Researcher: A histidine juts from a loop beside the helices of our target, a ROK family protein from Bacillaceae. A 70-residue minibinder is modelled against that site.

The target sequence is MFCFFAEYAPLTTISILTSNGDVKASRKVFVSKETFVNDLTEKMVELSHEQGLYHNDVFAIGVVVDAEEMLGRESQEQLQKDLEASFGFPSVVDSDKDFVQKKLLQNAK

The starting binder is MLKIFEITIPYKGRRRLVAYLALVDKNGNVLRYFLEVFDEKRGRFIYVPKEDKVAYDDAEAVAREVEANQ

Predicted complex (target, then binder):
Amino acid sequence: MFCFFAEYAPLTTISILTSNGDVKASRKVFVSKETFVNDLTEKMVELSHEQGLYHNDVFAIGVVVDAEEMLGRESQEQLQKDLEASFGFPSVVDSDKDFVQKKLLQNAK
Amino acid sequence: MLKIFEITIPYKGRRRLVAYLALVDKNGNVLRYFLEVFDEKRGRFIYVPKEDKVAYDDAEAVAREVEANQ
Repeated sequence: MFCFFAEYAPLTTISILTSNGDVKASRKVFVSKETFVNDLTEKMVELSHEQGLYHNDVFAIGVVVDAEEMLGRESQEQLQKDLEASFGFPSVVDSDKDFVQKKLLQNAK
Repeated sequence: MLKIFEITIPYKGRRRLVAYLALVDKNGNVLRYFLEVFDEKRGRFIYVPKEDKVAYDDAEAVAREVEANQ
């Protein structure tokens, strides 16, 4: 089982992590603030297919972003809901990279 | 939003289980789609290249029929 991991920046780093936290694949992509969730979904699925992974191989997504800075006063919880609706599995959102990674991997059994 | 249809299509001489993934916007417009087929010899799913237009057209047609009959 694998998880998706993204670090938002002007050029966003997206990754596929193993259940142990090792990086299986990573690349930098442009993701628009206005269409963030859809752009991220497209790029993550594309990366997973290049790695021979399919829709049931991924169990969660972690996103490192300051939701307020990205959307101003938008809530972190709404971003989590949007991500979960788009991907079909749980999400972790926080501005602290270590927190996201730790929380994400705790869900890996 | 990613909509996933698990459907069967003819693929390389056999009817095979595939996952048709449609990425839609808030208005329901399809932004992008992906196709995954189960490769029985390898025992795993594989990505179907977008150049395989017949497979994508077949999957789209079946997915449209499934959605219309909900």

How do they meet?

Modeller: That histidine is the target's H55, next to Y54. The binder's strands cover this loop and a target helix bearing N38, T41, E42, V45, E46 and H49, while strand 1 also reaches target A85 and S86. All structures and outcomes here are computed predictions, untested by experiment. Each round mutates the template, meaning the best binder so far.

Researcher: What does F to I at position 34 do to binding?

Modeller: It greatly weakens predicted binding. Binder F34, on strand 3, lies against target E42, V45, E46 and H49. With isoleucine, no reliable complex emerges, perhaps because a smaller, branched side chain cannot span that helix face.

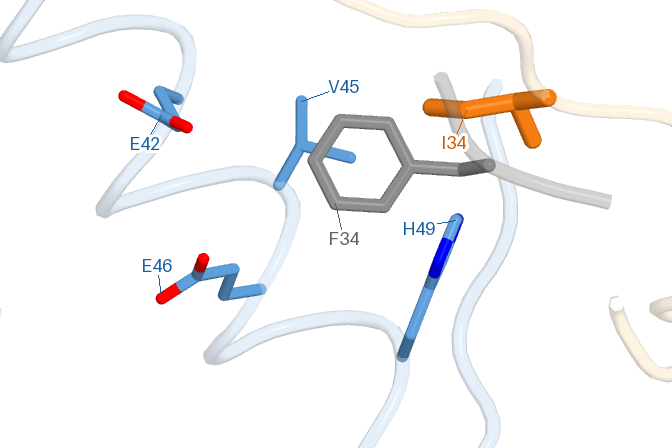
F to I at position 34 beside target E42, V45, E46 and H49, with the old side chain gray, the new one orange and target residues blue. In every panel, a dashed line is a polar contact in that particular model; the text counts only contacts that most of the models share.

Researcher: I to V at position 46 would impair recognition of the target. True?

Modeller: Not true; predicted recognition stays about the same. Neither residue at this strand 4 position keeps a lasting contact with the target. The starting design remains the template.

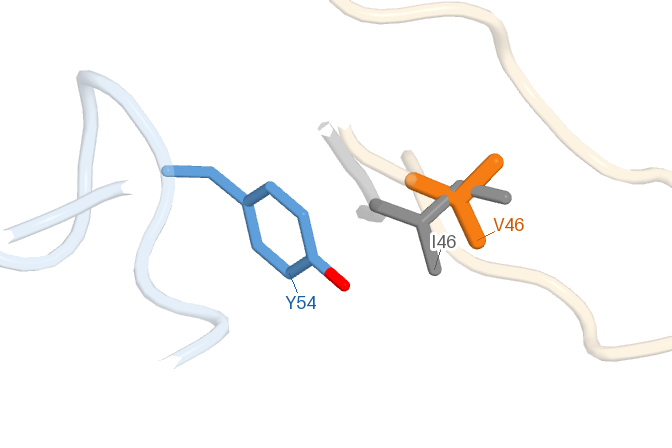
I to V at position 46, with target Y54.

Researcher: M to E at position 1 with I to N at position 4: good idea or bad idea for binding?

Modeller: Bad idea; predicted binding drops sharply. On strand 1, binder M1 touches target A85 and S86 and makes a backbone hydrogen bond to N38, while binder I4 rests on target H55. The variant has no dependable placement. Making both side chains polar may spoil their packing, but their effects cannot be separated.

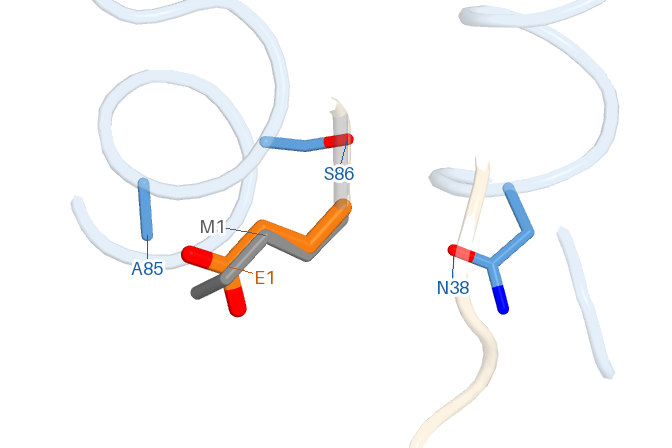
M to E at position 1, with target N38, A85 and S86.

Researcher: What does F to W at position 45 do?

Modeller: It greatly strengthens predicted binding, and this becomes the template. Binder F45, on strand 4, leans on target Y54, whereas W45 meets both Y54 and H55. The broader indole plausibly covers the loop's aromatic rings more fully.

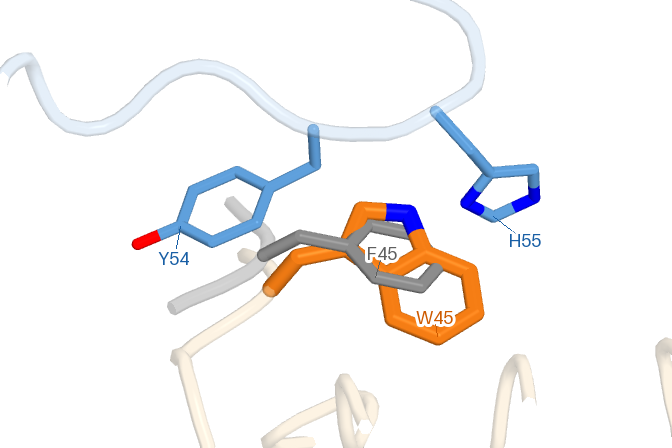
F to W at position 45, with target Y54 and H55.

Researcher: L to T at position 31 with I to Y at position 46 would impair recognition. True?

Modeller: Not true; predicted recognition improves, and both are carried forward. On strand 3, binder T31 gives up the leucine's contact with target N38, while position 46 only grazes target Y54 before and after. Elsewhere, binder L23 gains packing and V24 a backbone hydrogen bond with target N38, and binder R32 settles against target E46. The benefit may be indirect, and neither mutation can be credited alone.

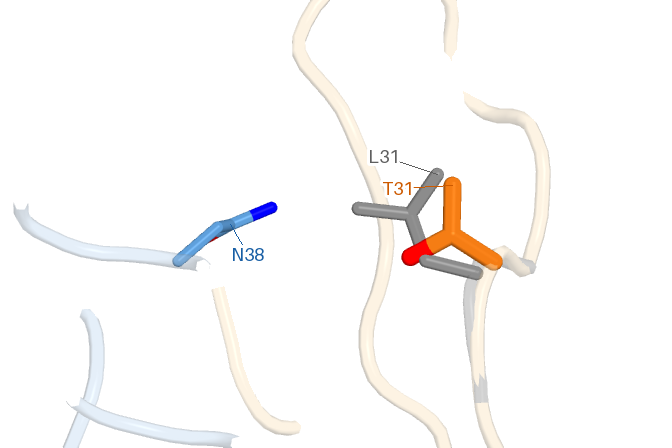
L to T at position 31, with target N38.

Researcher: R to W at position 32: good idea or bad?

Modeller: Bad idea; modelled binding falls steeply. Binder R32, on strand 3, forms salt bridges with target E42 and E46. Tryptophan offers these acids no positive charge, which may be why the variant finds no convincing fit.

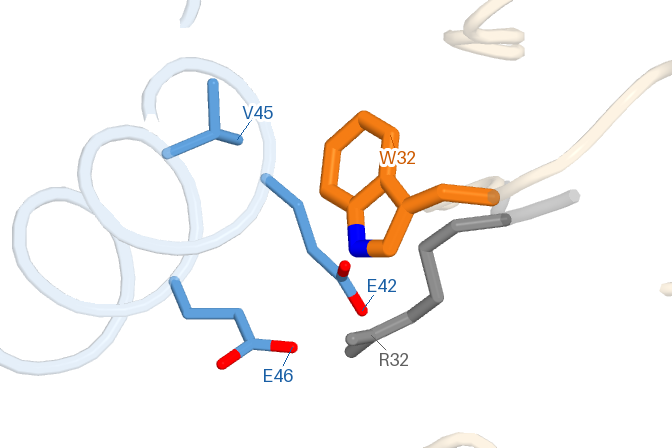
R to W at position 32, with target E42, V45 and E46.

Researcher: What do M to L at position 1 and E to L at position 36 do together?

Modeller: They severely weaken predicted binding, leaving the arrangement uncertain. In the template, binder M1 has a backbone hydrogen bond to target N38. Binder E36, on strand 3, hydrogen bonds to target H49 and H55, including the H55 backbone. A leucine side chain cannot do that, a likely cause, though the pair does not isolate it.

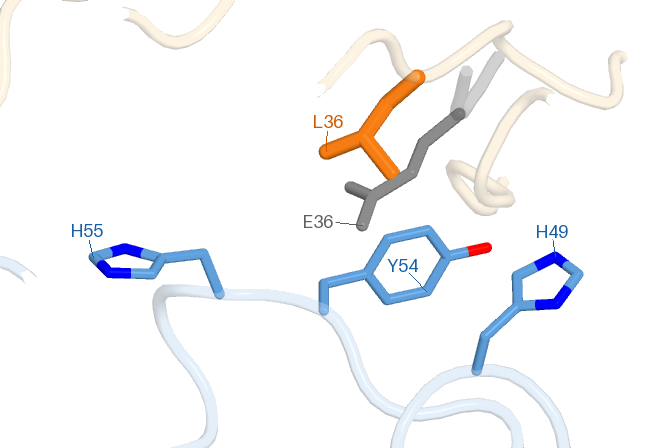
E to L at position 36, with target H49, Y54 and H55.

Researcher: M to Q at position 1 with L to V at position 21 would impair recognition. True?

Modeller: True, and heavily so in the prediction. Binder M1 bonds through its backbone to target N38, and binder L21, on strand 2, just brushes target V45 and H55. The variant cannot be placed reliably, a loss these modest contacts do not explain.

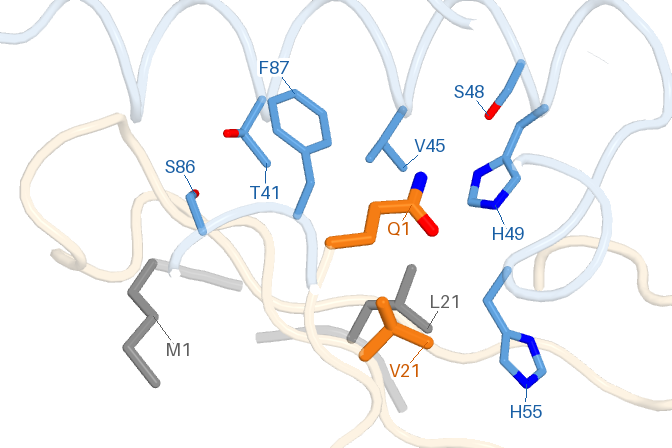
M to Q at position 1 and L to V at position 21, overlaid on the template's pose, with target T41, V45, S48, H49, H55, S86 and F87.

Researcher: E to R at position 6 with R to Y at position 32: good idea or bad?

Modeller: Bad idea; expected affinity is far lower. On strand 1, binder R6 hydrogen bonds to target H55 as E6 does. Binder Y32 touches target E42 and hydrogen bonds to E46, but the salt bridges vanish, and binder A19 loses target H55. The missing charge at 32 is a plausible cause, although position 6 may contribute.

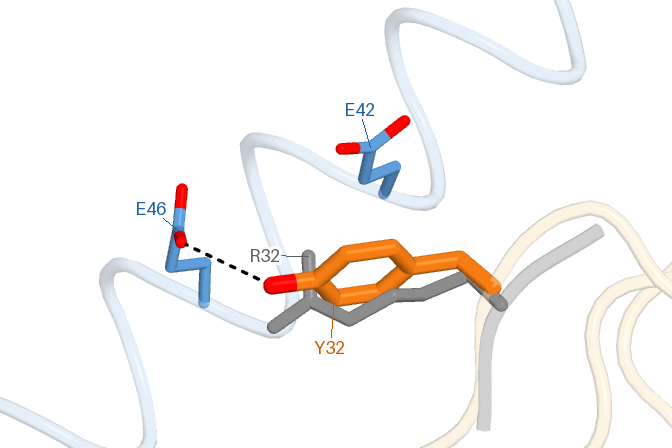
R to Y at position 32, with target E42 and E46.

Researcher: What does Y to H at position 47 do to binding?

Modeller: It makes predicted binding much weaker. Either ring on strand 4 rests against target H49, but binder A19 loses its contact with target H55. The smaller ring may seat the sheet differently, though the contacts explain little.

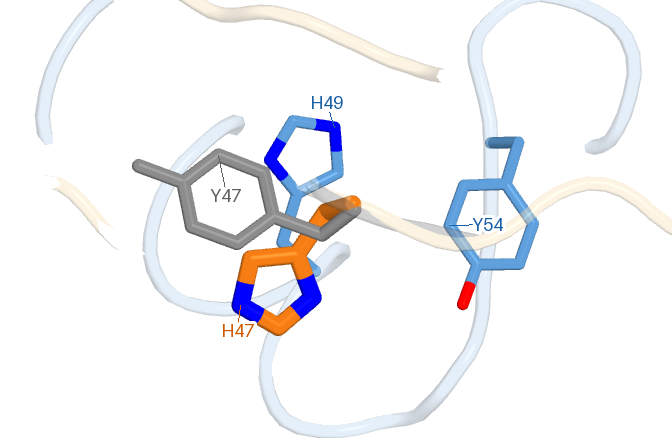
Y to H at position 47, with target H49 and Y54.

Researcher: L to A at position 23 would impair recognition. True?

Modeller: True; predicted recognition suffers greatly. Binder L23, on strand 2, nestles against target N38, T41 and E42. Alanine yields no trustworthy complex, probably because its methyl group leaves that space unfilled.

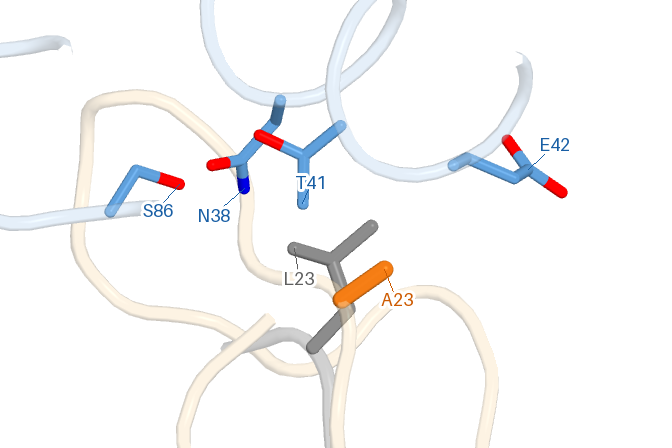
L to A at position 23, overlaid on the template's pose, with target N38, T41, E42 and S86.

Researcher: L to A at position 21: good idea or bad?

Modeller: Bad idea; computed binding drops sharply, with no settled binding mode. Binder L21 only skims target V45 and H55, so direct contact hardly accounts for this. Both variants that shorten it fare poorly, suggesting that its bulk supports neighbouring side chains.

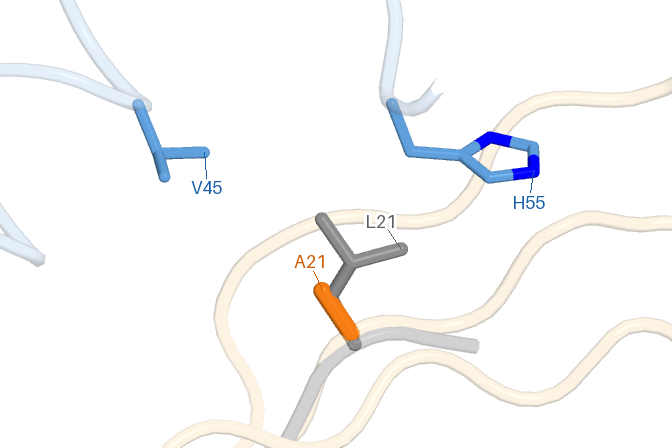
L to A at position 21, overlaid on the template's pose, with target V45 and H55.

Researcher: What do M to L at position 1 and A to H at position 19 do?

Modeller: They greatly weaken predicted binding. Binder L1 keeps the backbone bond to target N38 and adds packing on A85. On strand 2, binder A19 sits against target H55, whereas H19 merely grazes H55 and N56. Binder E6 and E36 lose hydrogen bonding to target H55, and binder W45 slips off it. Crowding by the new histidine seems likely, but it is not tested alone.

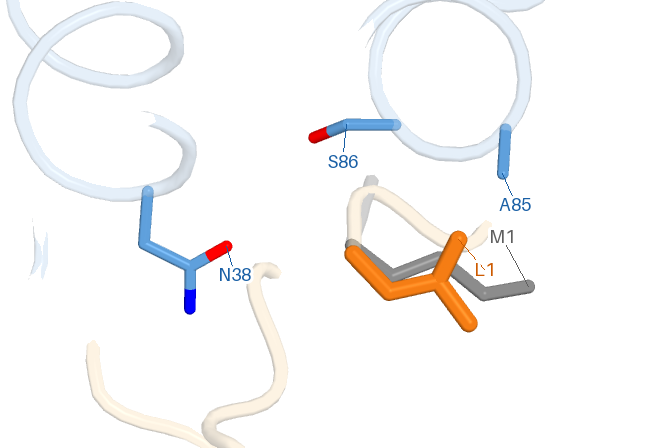
M to L at position 1, with target N38, A85 and S86.

Researcher: E to H at position 36 would impair recognition. True?

Modeller: True; modelled recognition is far poorer. Binder H36 still touches target H49 and Y54 but makes none of glutamate's hydrogen bonds. Binder E6 and A19 shift from target H55 to Y54, and binder M1 trades its bond to target N38 for contact with A85. The carboxylate appears to hold the binder in register with the loop.

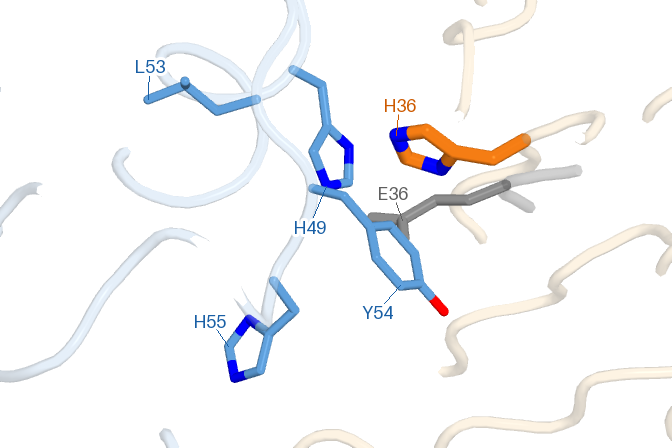
E to H at position 36, with target H49, L53, Y54 and H55.

Researcher: W to F at position 45: good idea or bad?

Modeller: Bad idea; predicted affinity falls a long way, so the template keeps W45. Here phenylalanine reaches both target Y54 and H55, as tryptophan does, and binder M1 gains contact with target A85. Simply reaching H55 therefore cannot explain tryptophan's advantage, though its larger surface might.

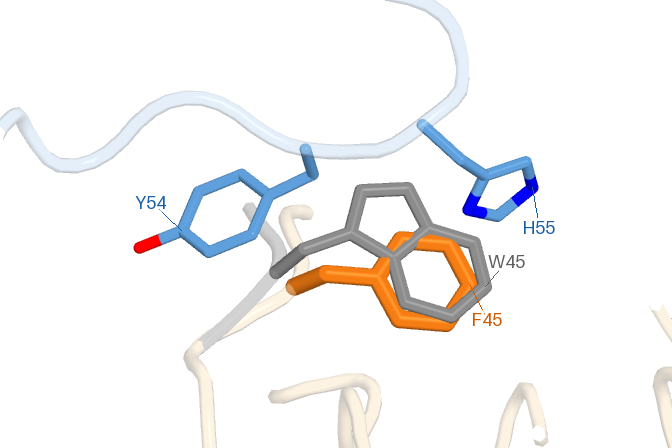
W to F at position 45, with target Y54 and H55.

Researcher: What does Y to R at position 33 do to binding?

Modeller: It strengthens predicted binding, and the variant becomes the template. Neither side chain at this strand 3 position consistently touches the target, so the contacts leave the gain unexplained.

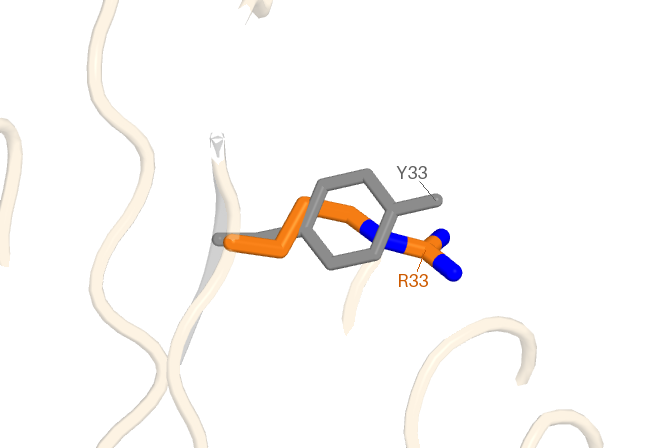
Y to R at position 33, with no target residue near enough to draw.

Researcher: I to Y at position 4 would impair recognition. True?

Modeller: True; predicted recognition declines. Binder Y4 keeps the packing on target H55 and adds a hydrogen bond to it. However, binder E6 loses its bond to that histidine, binder L21 loses the packing it has there in this template, and binder L2 loses its backbone pairing with target S86. The bulkier ring may displace its neighbours.

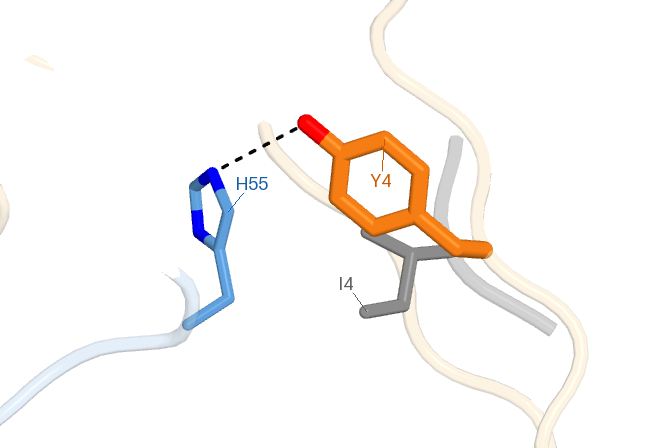
I to Y at position 4, with target H55.

Researcher: A to S at position 19 with E to L at position 36: good idea or bad?

Modeller: Bad idea; expected binding drops steeply, and no clear complex forms. In the template, binder A19 lies against target H55, and binder E36 bonds to target H49 and H55. Losing the carboxylate would fit the other results at 36, while serine's share is unknown.

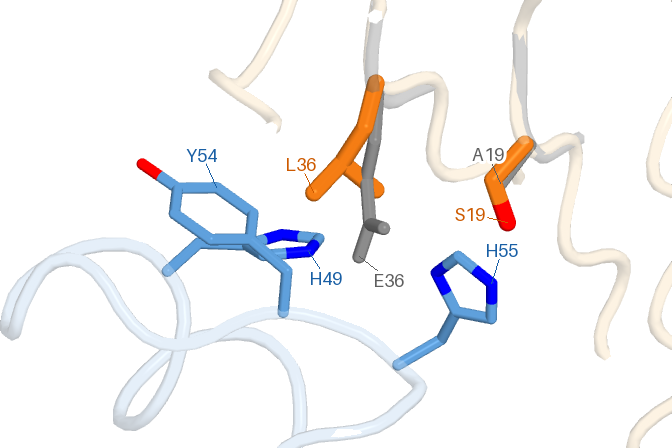
E to L at position 36 and A to S at position 19, overlaid on the template's pose, with target H49, Y54 and H55.

Researcher: What does D to Y at position 25 do?

Modeller: Nothing notable; predicted binding holds steady, and the template stays. Binder D25, in a loop, scarcely reaches target N38, while Y25 lies against T35 and N38. Binder T31 gains a hydrogen bond to target N38, but binder M1 and V24 lose their backbone bonds to it, so the changes may cancel.

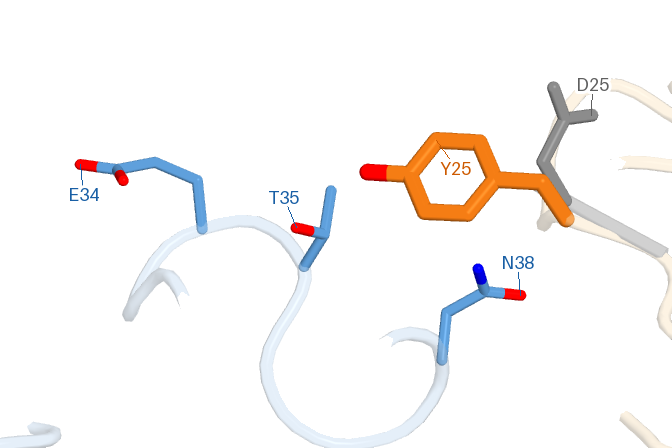
D to Y at position 25, with target E34, T35 and N38.

Researcher: Which design ranks highest overall?

Modeller: The one carrying L to T at position 31, Y to R at position 33, F to W at position 45 and I to Y at position 46. Its predicted binding is far better than the starting design's, and its interface is modelled with confidence.

Its sequence is MLKIFEITIPYKGRRRLVAYLALVDKNGNVTRRFLEVFDEKRGRWYYVPKEDKVAYDDAEAVAREVEANQ

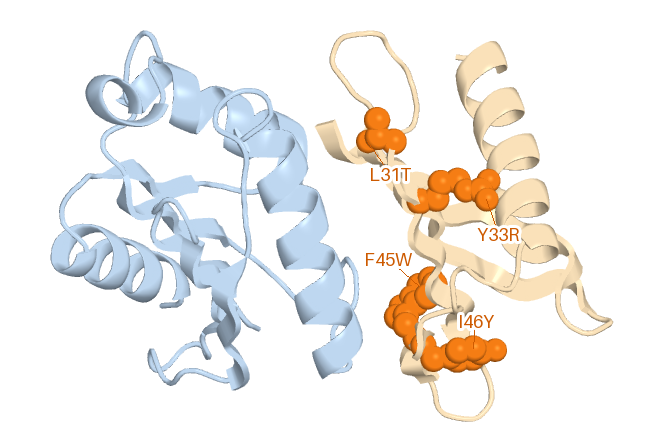
The final complex, with the target pale blue, the binder pale orange and side chains that differ from the start as orange spheres.

Researcher: What does this target want from a binder?

Modeller: Along the target's helix, the predictions favor a binder with leucine at 23 for packing, positively charged arginine at 32 for the glutamates, and aromatic F34 and Y47. Around the target's histidines and Y54, they favor a hydrogen-bonding glutamate at binder position 36, a broad tryptophan at 45, isoleucine at 4, leucine at 21 and probably a small residue at 19. Binder R33 and the pair T31 and Y46 are favored despite little direct contact.

They argue against removing the charge at 32 or 36, shrinking the side chains at 21, 23, 34, 45 or 47, and crowding target H55, where a new hydrogen bond can come at the expense of existing contacts.